# Fitting a minibinder to a small auxin up regulated protein

The target is a small auxin up regulated protein from flowering plants (Mesangiospermae), possibly a single domain of it. Its site is a hydrophobic patch formed by helices and strands, bordered by loops and charged side chains.

Target sequence: MPVPDVQKGYLAVYVGKETDMKRFVIPVSYLNQSIFQELLRQAEEEYGFDHPMGGLSIPCSKDSFINLIARLNSL

The binder is a helical, 78-residue minibinder that lays helix 1 across the patch, with helix 3 alongside.

Starting design: HFLSEEERNRKVRRLRANLLFAVFDQLIAELKKKGKKDEVKKFKKMRKELAADKNPSYKELEKATNSIEKKFKELDNQ

The two are predicted to dock like this:
Amino acid sequence: MPVPDVQKGYLAVYVGKETDMKRFVIPVSYLNQSIFQELLRQAEEEYGFDHPMGGLSIPCSKDSFINLIARLNSL
Amino acid sequence: HFLSEEERNRKVRRLRANLLFAVFDQLIAELKKKGKKDEVKKFKKMRKELAADKNPSYKELEKATNSIEKKFKELDNQ
Repeated sequence: MPVPDVQKGYLAVYVGKETDMKRFVIPVSYLNQSIFQELLRQAEEEYGFDHPMGGLSIPCSKDSFINLIARLNSL
Repeated sequence: HFLSEEERNRKVRRLRANLLFAVFDQLIAELKKKGKKDEVKKFKKMRKELAADKNPSYKELEKATNSIEKKFKELDNQ
């Protein structure tokens, strides 16, 4: 099924653990930011993830992700 | 679970590539709507090449991200 309409230049990610996932919409520019990449690395180290082609979930706490977004918005 | 640094990096790069495929599709749809046929071909080729690469490098992912971001900024100015 296609993902609901997402603003141009943004992408949807699903953040959380197991069945407690929330959808976040972030600018594509965040993908190149080092603190975003460090969050992905830490999520893999702490919880682990194994994405088949097409998986878009990040297994980290929603508070950690919200803090990341706040930091990126202040840059 | 203990993974080598290489295995962890590969999994992170896979997630980044997955995120880019959705953005590629969004951009291609917009370019089609605006009749930008040559640019549709360009970004379809980039998407296909990235999808065929089972182990894309950090540089390749960054280049793709920059290309997509630049194009959206250009379209937003129209």

Structures and outcomes here are computed rather than measured, with each change in binding reflecting how a predictive model rates the interface. Every candidate is made from the best design so far, and its mutations carry forward only if predicted binding improves.

## The rim and the helix 1 contacts

In which direction does R8F push binding?

Prediction: Sharply downward. In helix 1, binder R8 forms a salt bridge with target E44 and lies against R41 and E45. With phenylalanine there, the model cannot place the binder reliably. An aromatic ring probably suits this charged rim poorly.

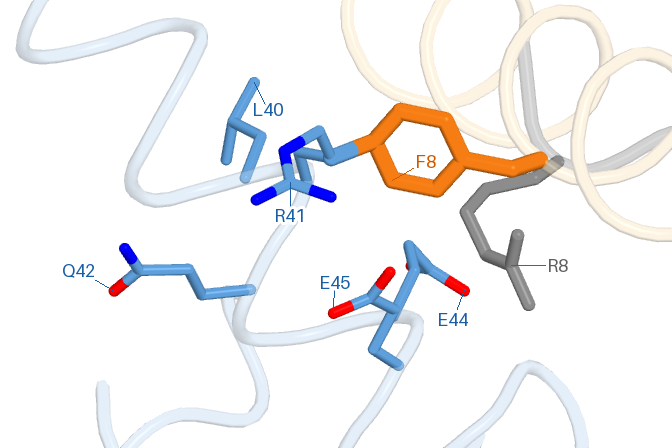
R8F beside target R41, E44 and E45, with the old side chain gray, the new one orange and target residues blue. Only one of the repeated predictions is pictured each time, with dashes for its possible hydrogen bonds; the discussion ignores those that don't recur across predictions.

What do L20K and E30D do to binding?

Prediction: They severely impair it. Along helix 1, binder L20 rests on target L31, and binder E30 on target K8. The candidate has no dependable docked arrangement. Putting a charge against leucine is a plausible cause, though the mutations come together.

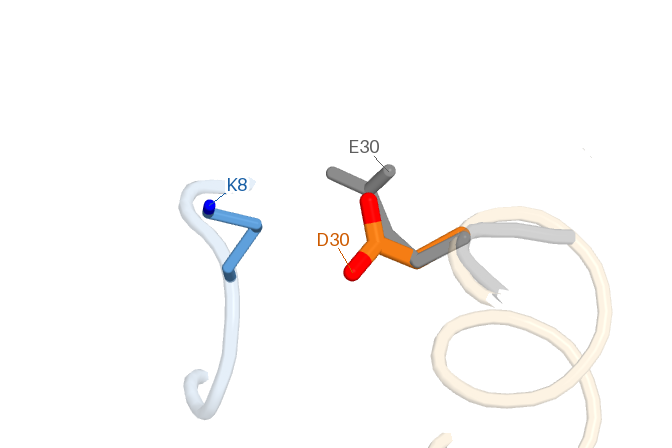
E30D near target K8, with the candidate overlaid on the earlier design's pose.

How would R14N and L61V change the interaction?

Prediction: They would weaken it. Binder R14, in helix 1, only grazes target H51 and M53, as binder L61, in helix 3, does target N32. Neither replacement keeps a stable contact, and binder Q26 loses its hydrogen bond to the target's Y10 backbone. The cost may be indirect.

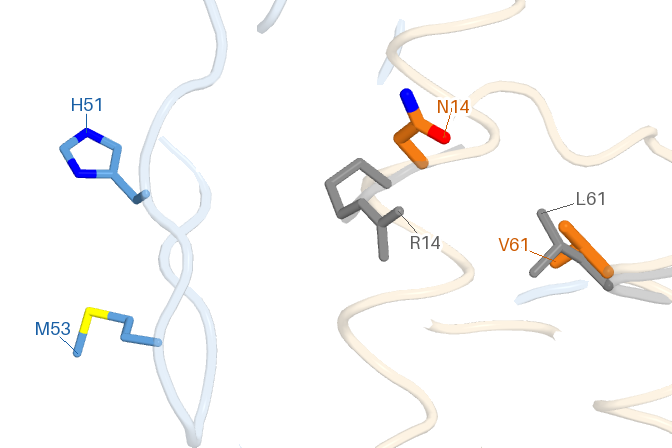
R14N and L61V, with target H51 and M53.

What is the call on Q26V: keep, cut or indifferent?

Prediction: Cut; binding worsens. Binder Q26, in helix 1, hydrogen-bonds to the target backbone at V6, Q7, G9 and Y10. Valine merely brushes V6. Its short, nonpolar side chain cannot make those bonds, which likely explains the loss.

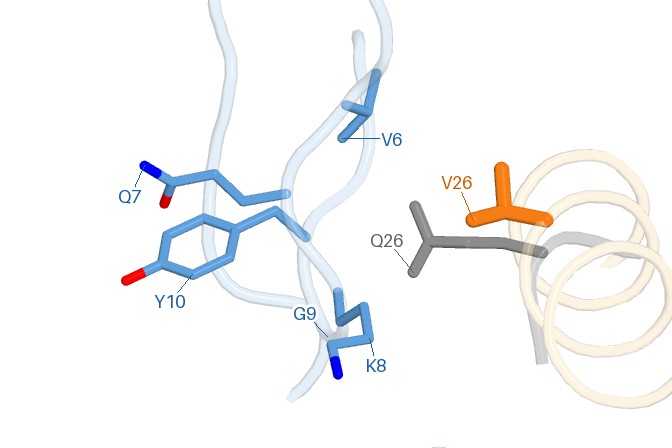
Q26V beside the target stretch from V6 to Y10.

## The central patch and its edges

Does L19M leave binding better or worse?

Prediction: Better, so it carries forward. Midway along helix 1, binder L19 touches target L11, V13, L31 and L56. Methionine keeps these and also reaches F36, L40 and I58, while binder R16 gains contact with target L40. The longer, flexible side chain seems to fill the hydrophobic patch more completely.

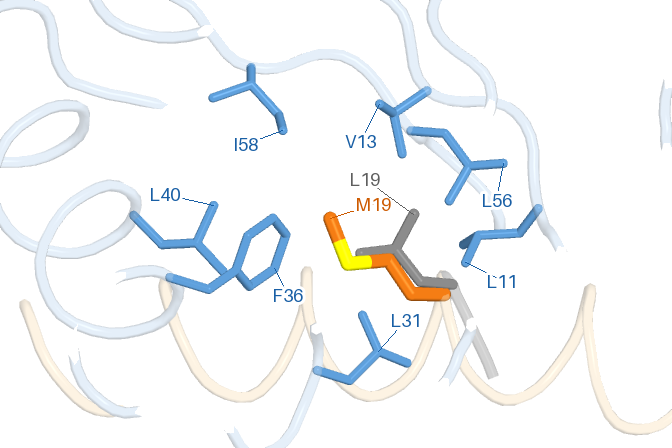
L19M among target L11, V13, L31, F36, L40, L56 and I58.

Do R8Q and F72L affect binding?

Prediction: They don't appear to. Binder Q8 gives up the salt bridge but still touches target E44, and no longer puts a positive charge near target R41. In helix 3, binder L72 keeps target K8 and loses G9. The salt bridge looks dispensable, perhaps because relief from repulsion offsets its loss.

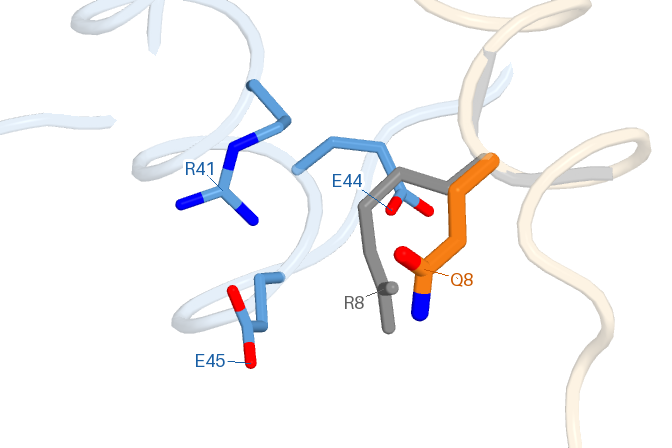
R8Q beside target R41, E44 and E45.

Which way does E30D alone push binding?

Prediction: Nowhere; it stays about level. Binder E30 now only skims target K8, whereas aspartate forms a salt bridge with it. Such pairs often add little when water competes for them. This result also points toward L20K as the trouble in the earlier pairing.

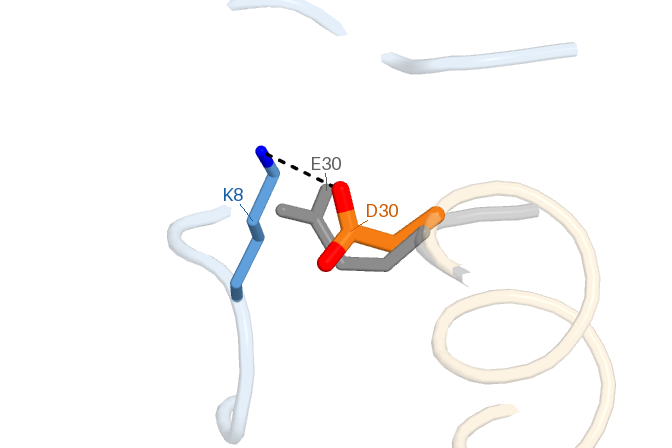
E30D beside target K8.

What happens to binding with N18R and E69M?

Prediction: It is essentially unchanged. Binder N18, in helix 1, hydrogen-bonds to the target loop backbone at P52, G54 and G55; arginine bonds to the M53 backbone instead. In helix 3, binder M69 meets target V28 and S29 just as glutamate does. Binder L15 and R16 lose some contacts, so the contacts don't fully explain the level result.

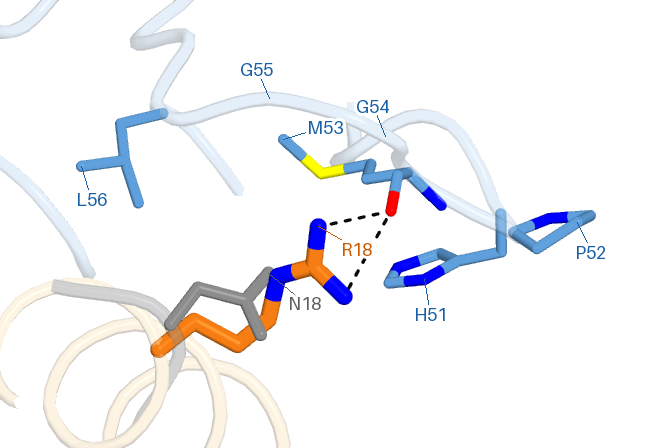
N18R against the target loop from H51 to L56.

Are R8Q and A22L a keep, a cut or a matter of indifference?

Prediction: Cut; binding worsens. Binder Q8 hydrogen-bonds to target E44. In helix 1, binder L22 presses on target L56, which alanine hardly reaches, while binder L15 loses target H51 and L56. Since R8Q is tolerated in another pairing, crowding by leucine is the likelier cause, though it is not isolated.

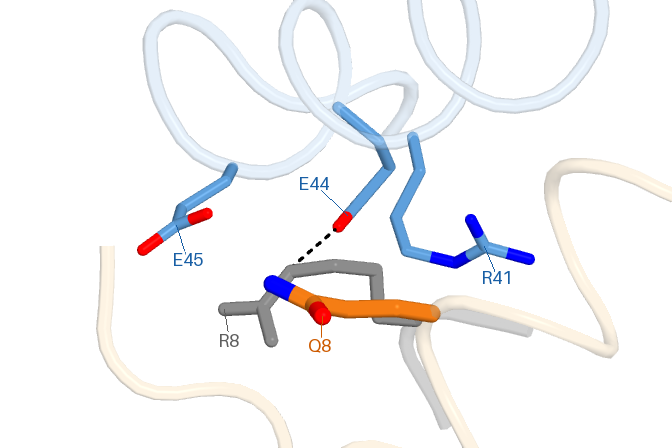
R8Q with target R41, E44 and E45.

## Around target M53 and V28

Is binding better or worse with A51H and E69H?

Prediction: Better, and both join L19M in the best design so far. In helix 2, the binder's new H51 settles against target M53, which alanine only grazes. Binder H69 retains target V28 and S29. Elsewhere, binder E62 gains a backbone hydrogen bond with target N32, and binder R8 loses its salt bridge. Fuller coverage of M53 may help, but neither mutation can take sole credit.

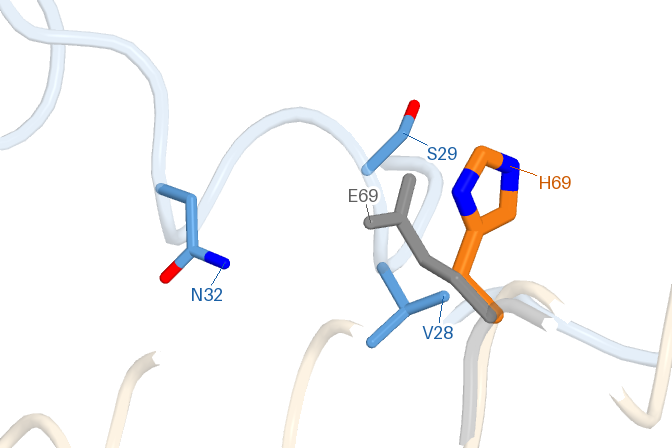
E69H beside target V28, S29 and N32.

Do V23A and K34E make a difference to binding?

Prediction: Apparently not. Shrinking binder V23, in helix 1, leaves only faint contact with target L11 and V28. Binder position 34, farther along, makes no lasting contact with either side chain. New polar contacts from binder R8, R14 and R16 may compensate for the lost packing.

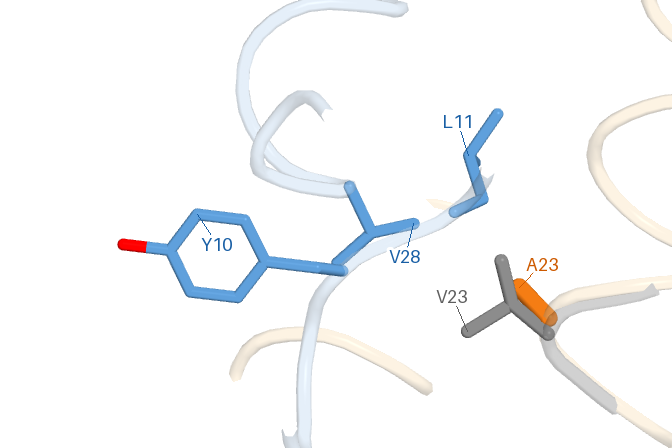
V23A near target Y10, L11 and V28.

## Helix 1 between target F49 and L31

In which direction do L15F and T65V move binding?

Prediction: Steeply downward. Binder L15 nestles against target F49, H51 and L56. Phenylalanine drops target H51 and reaches L40, S57 and I58, while binder K11 loses target F49 and binder N18 loses its bond to target P52. In helix 3, binder V65 adds target V28 and L31 to threonine's contact with N32. The extra packing apparently fails to offset the disruption.

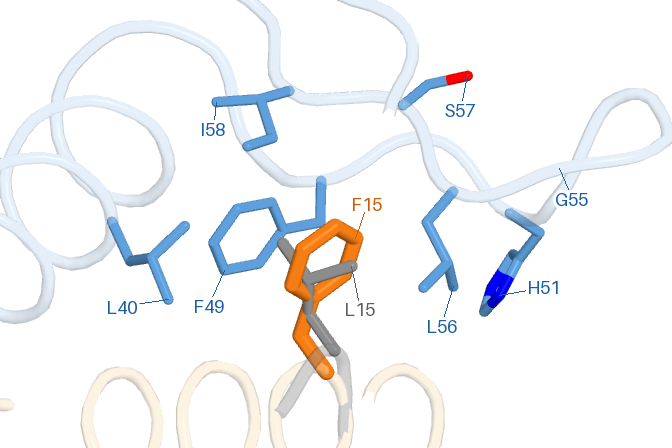
L15F among target L40, F49, H51, L56, S57 and I58.

What do L15F and H69E do to binding?

Prediction: They impair it. Binder F15 again reaches target L40, S57 and I58, this time losing both H51 and L56. Restoring glutamate at binder position 69 keeps target S29 but gives up V28. Binder R8 and K11 gain salt bridges to target E44 without rescuing the candidate. Either mutation could contribute.

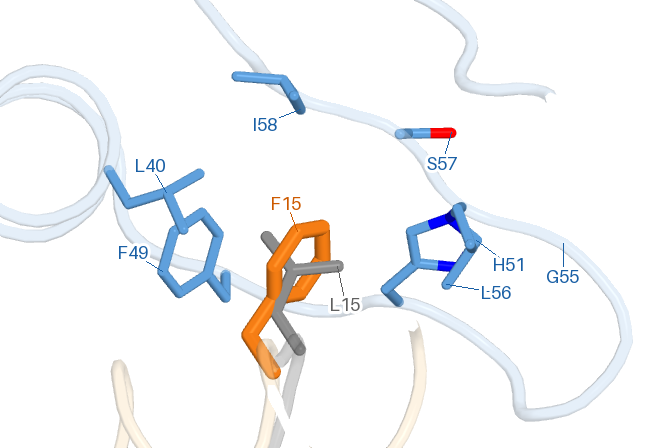
L15F with target L40, F49, H51 and G55 through I58.

How would L15F and L27H alter the interaction?

Prediction: They would weaken it greatly. Binder F15 trades target H51 and L56 for L40, G55, S57 and I58. Binder H27, where leucine has no consistent contact, touches target K8 and hydrogen-bonds to the Y10 backbone. Meanwhile, binder N18 loses its bonds to target P52 and G54, suggesting a poorer fit along that loop.

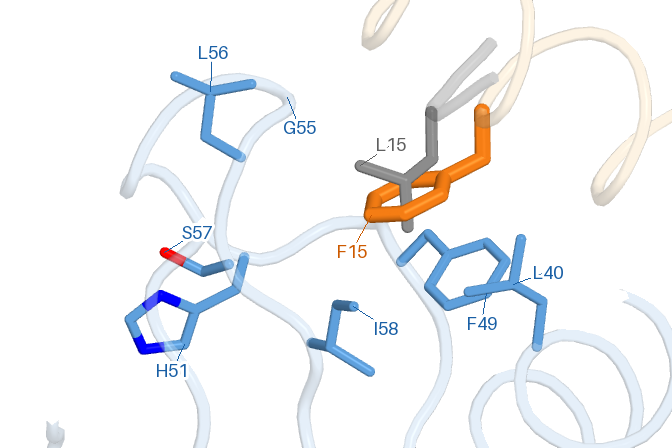
L15F beside target L40, F49, H51, G55 and L56.

Keep, cut or indifferent: where do R16K and L61R fall?

Prediction: Cut; binding worsens dramatically. Binder R16 lies against target L31 and L40, hydrogen-bonding to the L31 backbone and to N32, which binder L61 just brushes. No reliable complex emerges for the candidate. Lysine may fail to reproduce arginine's bonds, or the new charge at binder position 61 may disturb helix packing.

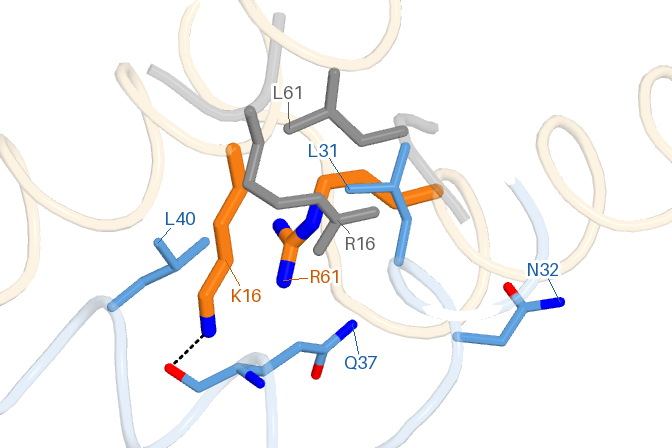
R16K and L61R with target L31, N32, Q37 and L40.

Do M19L and F72Q leave binding better or worse?

Prediction: Far worse. Binder M19 spans the hydrophobic patch and binder F72 covers target K8 and G9; with both replaced, the binder's placement becomes uncertain. Reduced nonpolar packing is a reasonable guess. The starting design docks with L19, however, so that reversal alone may not explain so large a drop.

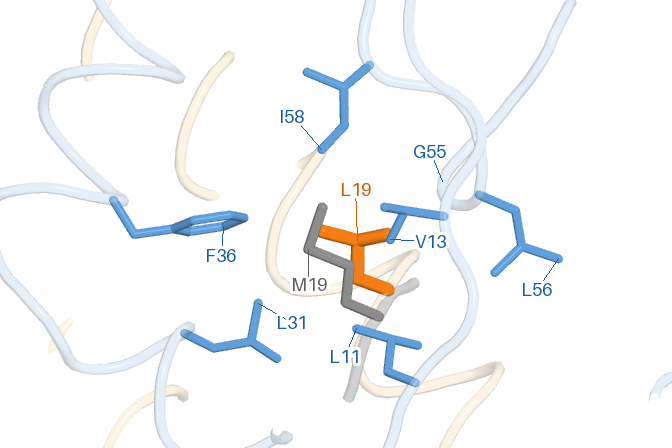
M19L among target L11, V13, L31, F36, L56 and I58.

Does L15F on its own affect binding?

Prediction: It seems to; binding weakens. The ring gains target L40, S57 and I58 but loses target H51. Binder K11 comes off target F49, and binder N18 loses its bonds to target P52 and G54. Phenylalanine seems too bulky to fit without displacing its neighbors, which probably contributes to the paired results too.

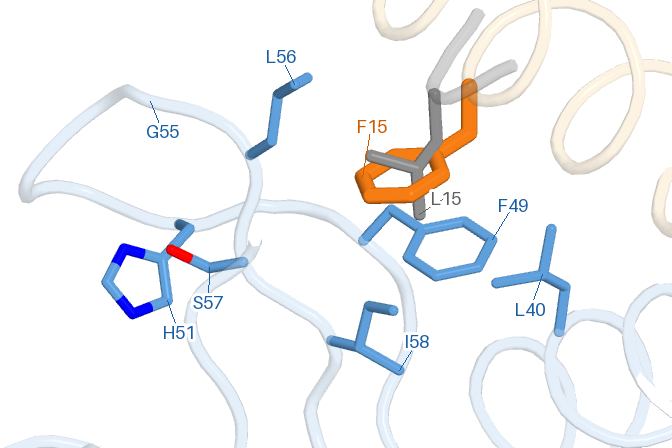
L15F alone, with target L40, F49, H51, L56, S57 and I58.

Which way does L15G push binding?

Prediction: Far downward. Glycine retains only a trace of leucine's contact with target F49, and none with target H51 or L56. Binder K11, R16 and N18 also lose contacts. Taken with L15F, this suggests a space that needs filling by a side chain of about leucine's size.

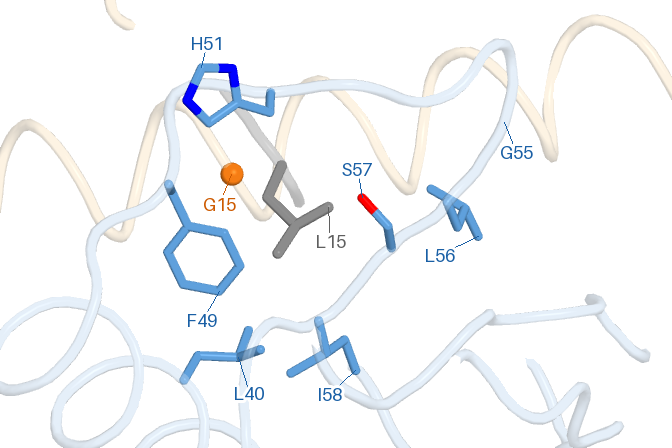
L15G beside target F49, H51 and L56.

## What this target wants from a binder

The best design overall carries L19M, A51H and E69H. It is predicted to bind far better than the start, with a confidently modelled interface.

Final design: HFLSEEERNRKVRRLRANMLFAVFDQLIAELKKKGKKDEVKKFKKMRKELHADKNPSYKELEKATNSIHKKFKELDNQ

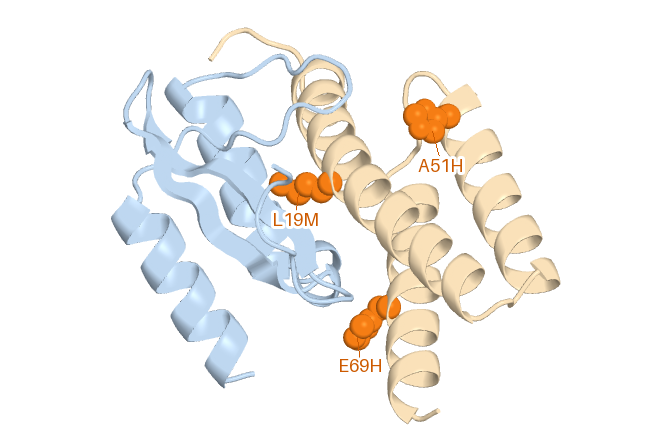
The final complex, with the target pale blue, the binder pale orange and side chains that differ from the start as orange spheres.

The predictions favor a closely fitted hydrophobic center on helix 1: flexible methionine at binder position 19, reaching target F36, L40 and I58, and medium-sized leucine at binder position 15, against target F49, H51 and L56.

Around that center, they favor side chains that hydrogen-bond to the target backbone, notably binder Q26 and probably R16. Binder N18 does the same, though arginine is tolerated there in one pairing. Histidines at binder positions 51 and 69 are favored together, meeting target M53 and target V28 and S29 respectively. Salt bridges at the rim appear to add little.

The predictions argue against phenylalanine at binder position 8, phenylalanine or glycine at 15, and valine at 26. Less directly, they disfavor lysine at 20 and extra bulk at 22. Added contacts seem most useful when they leave the neighboring fit intact.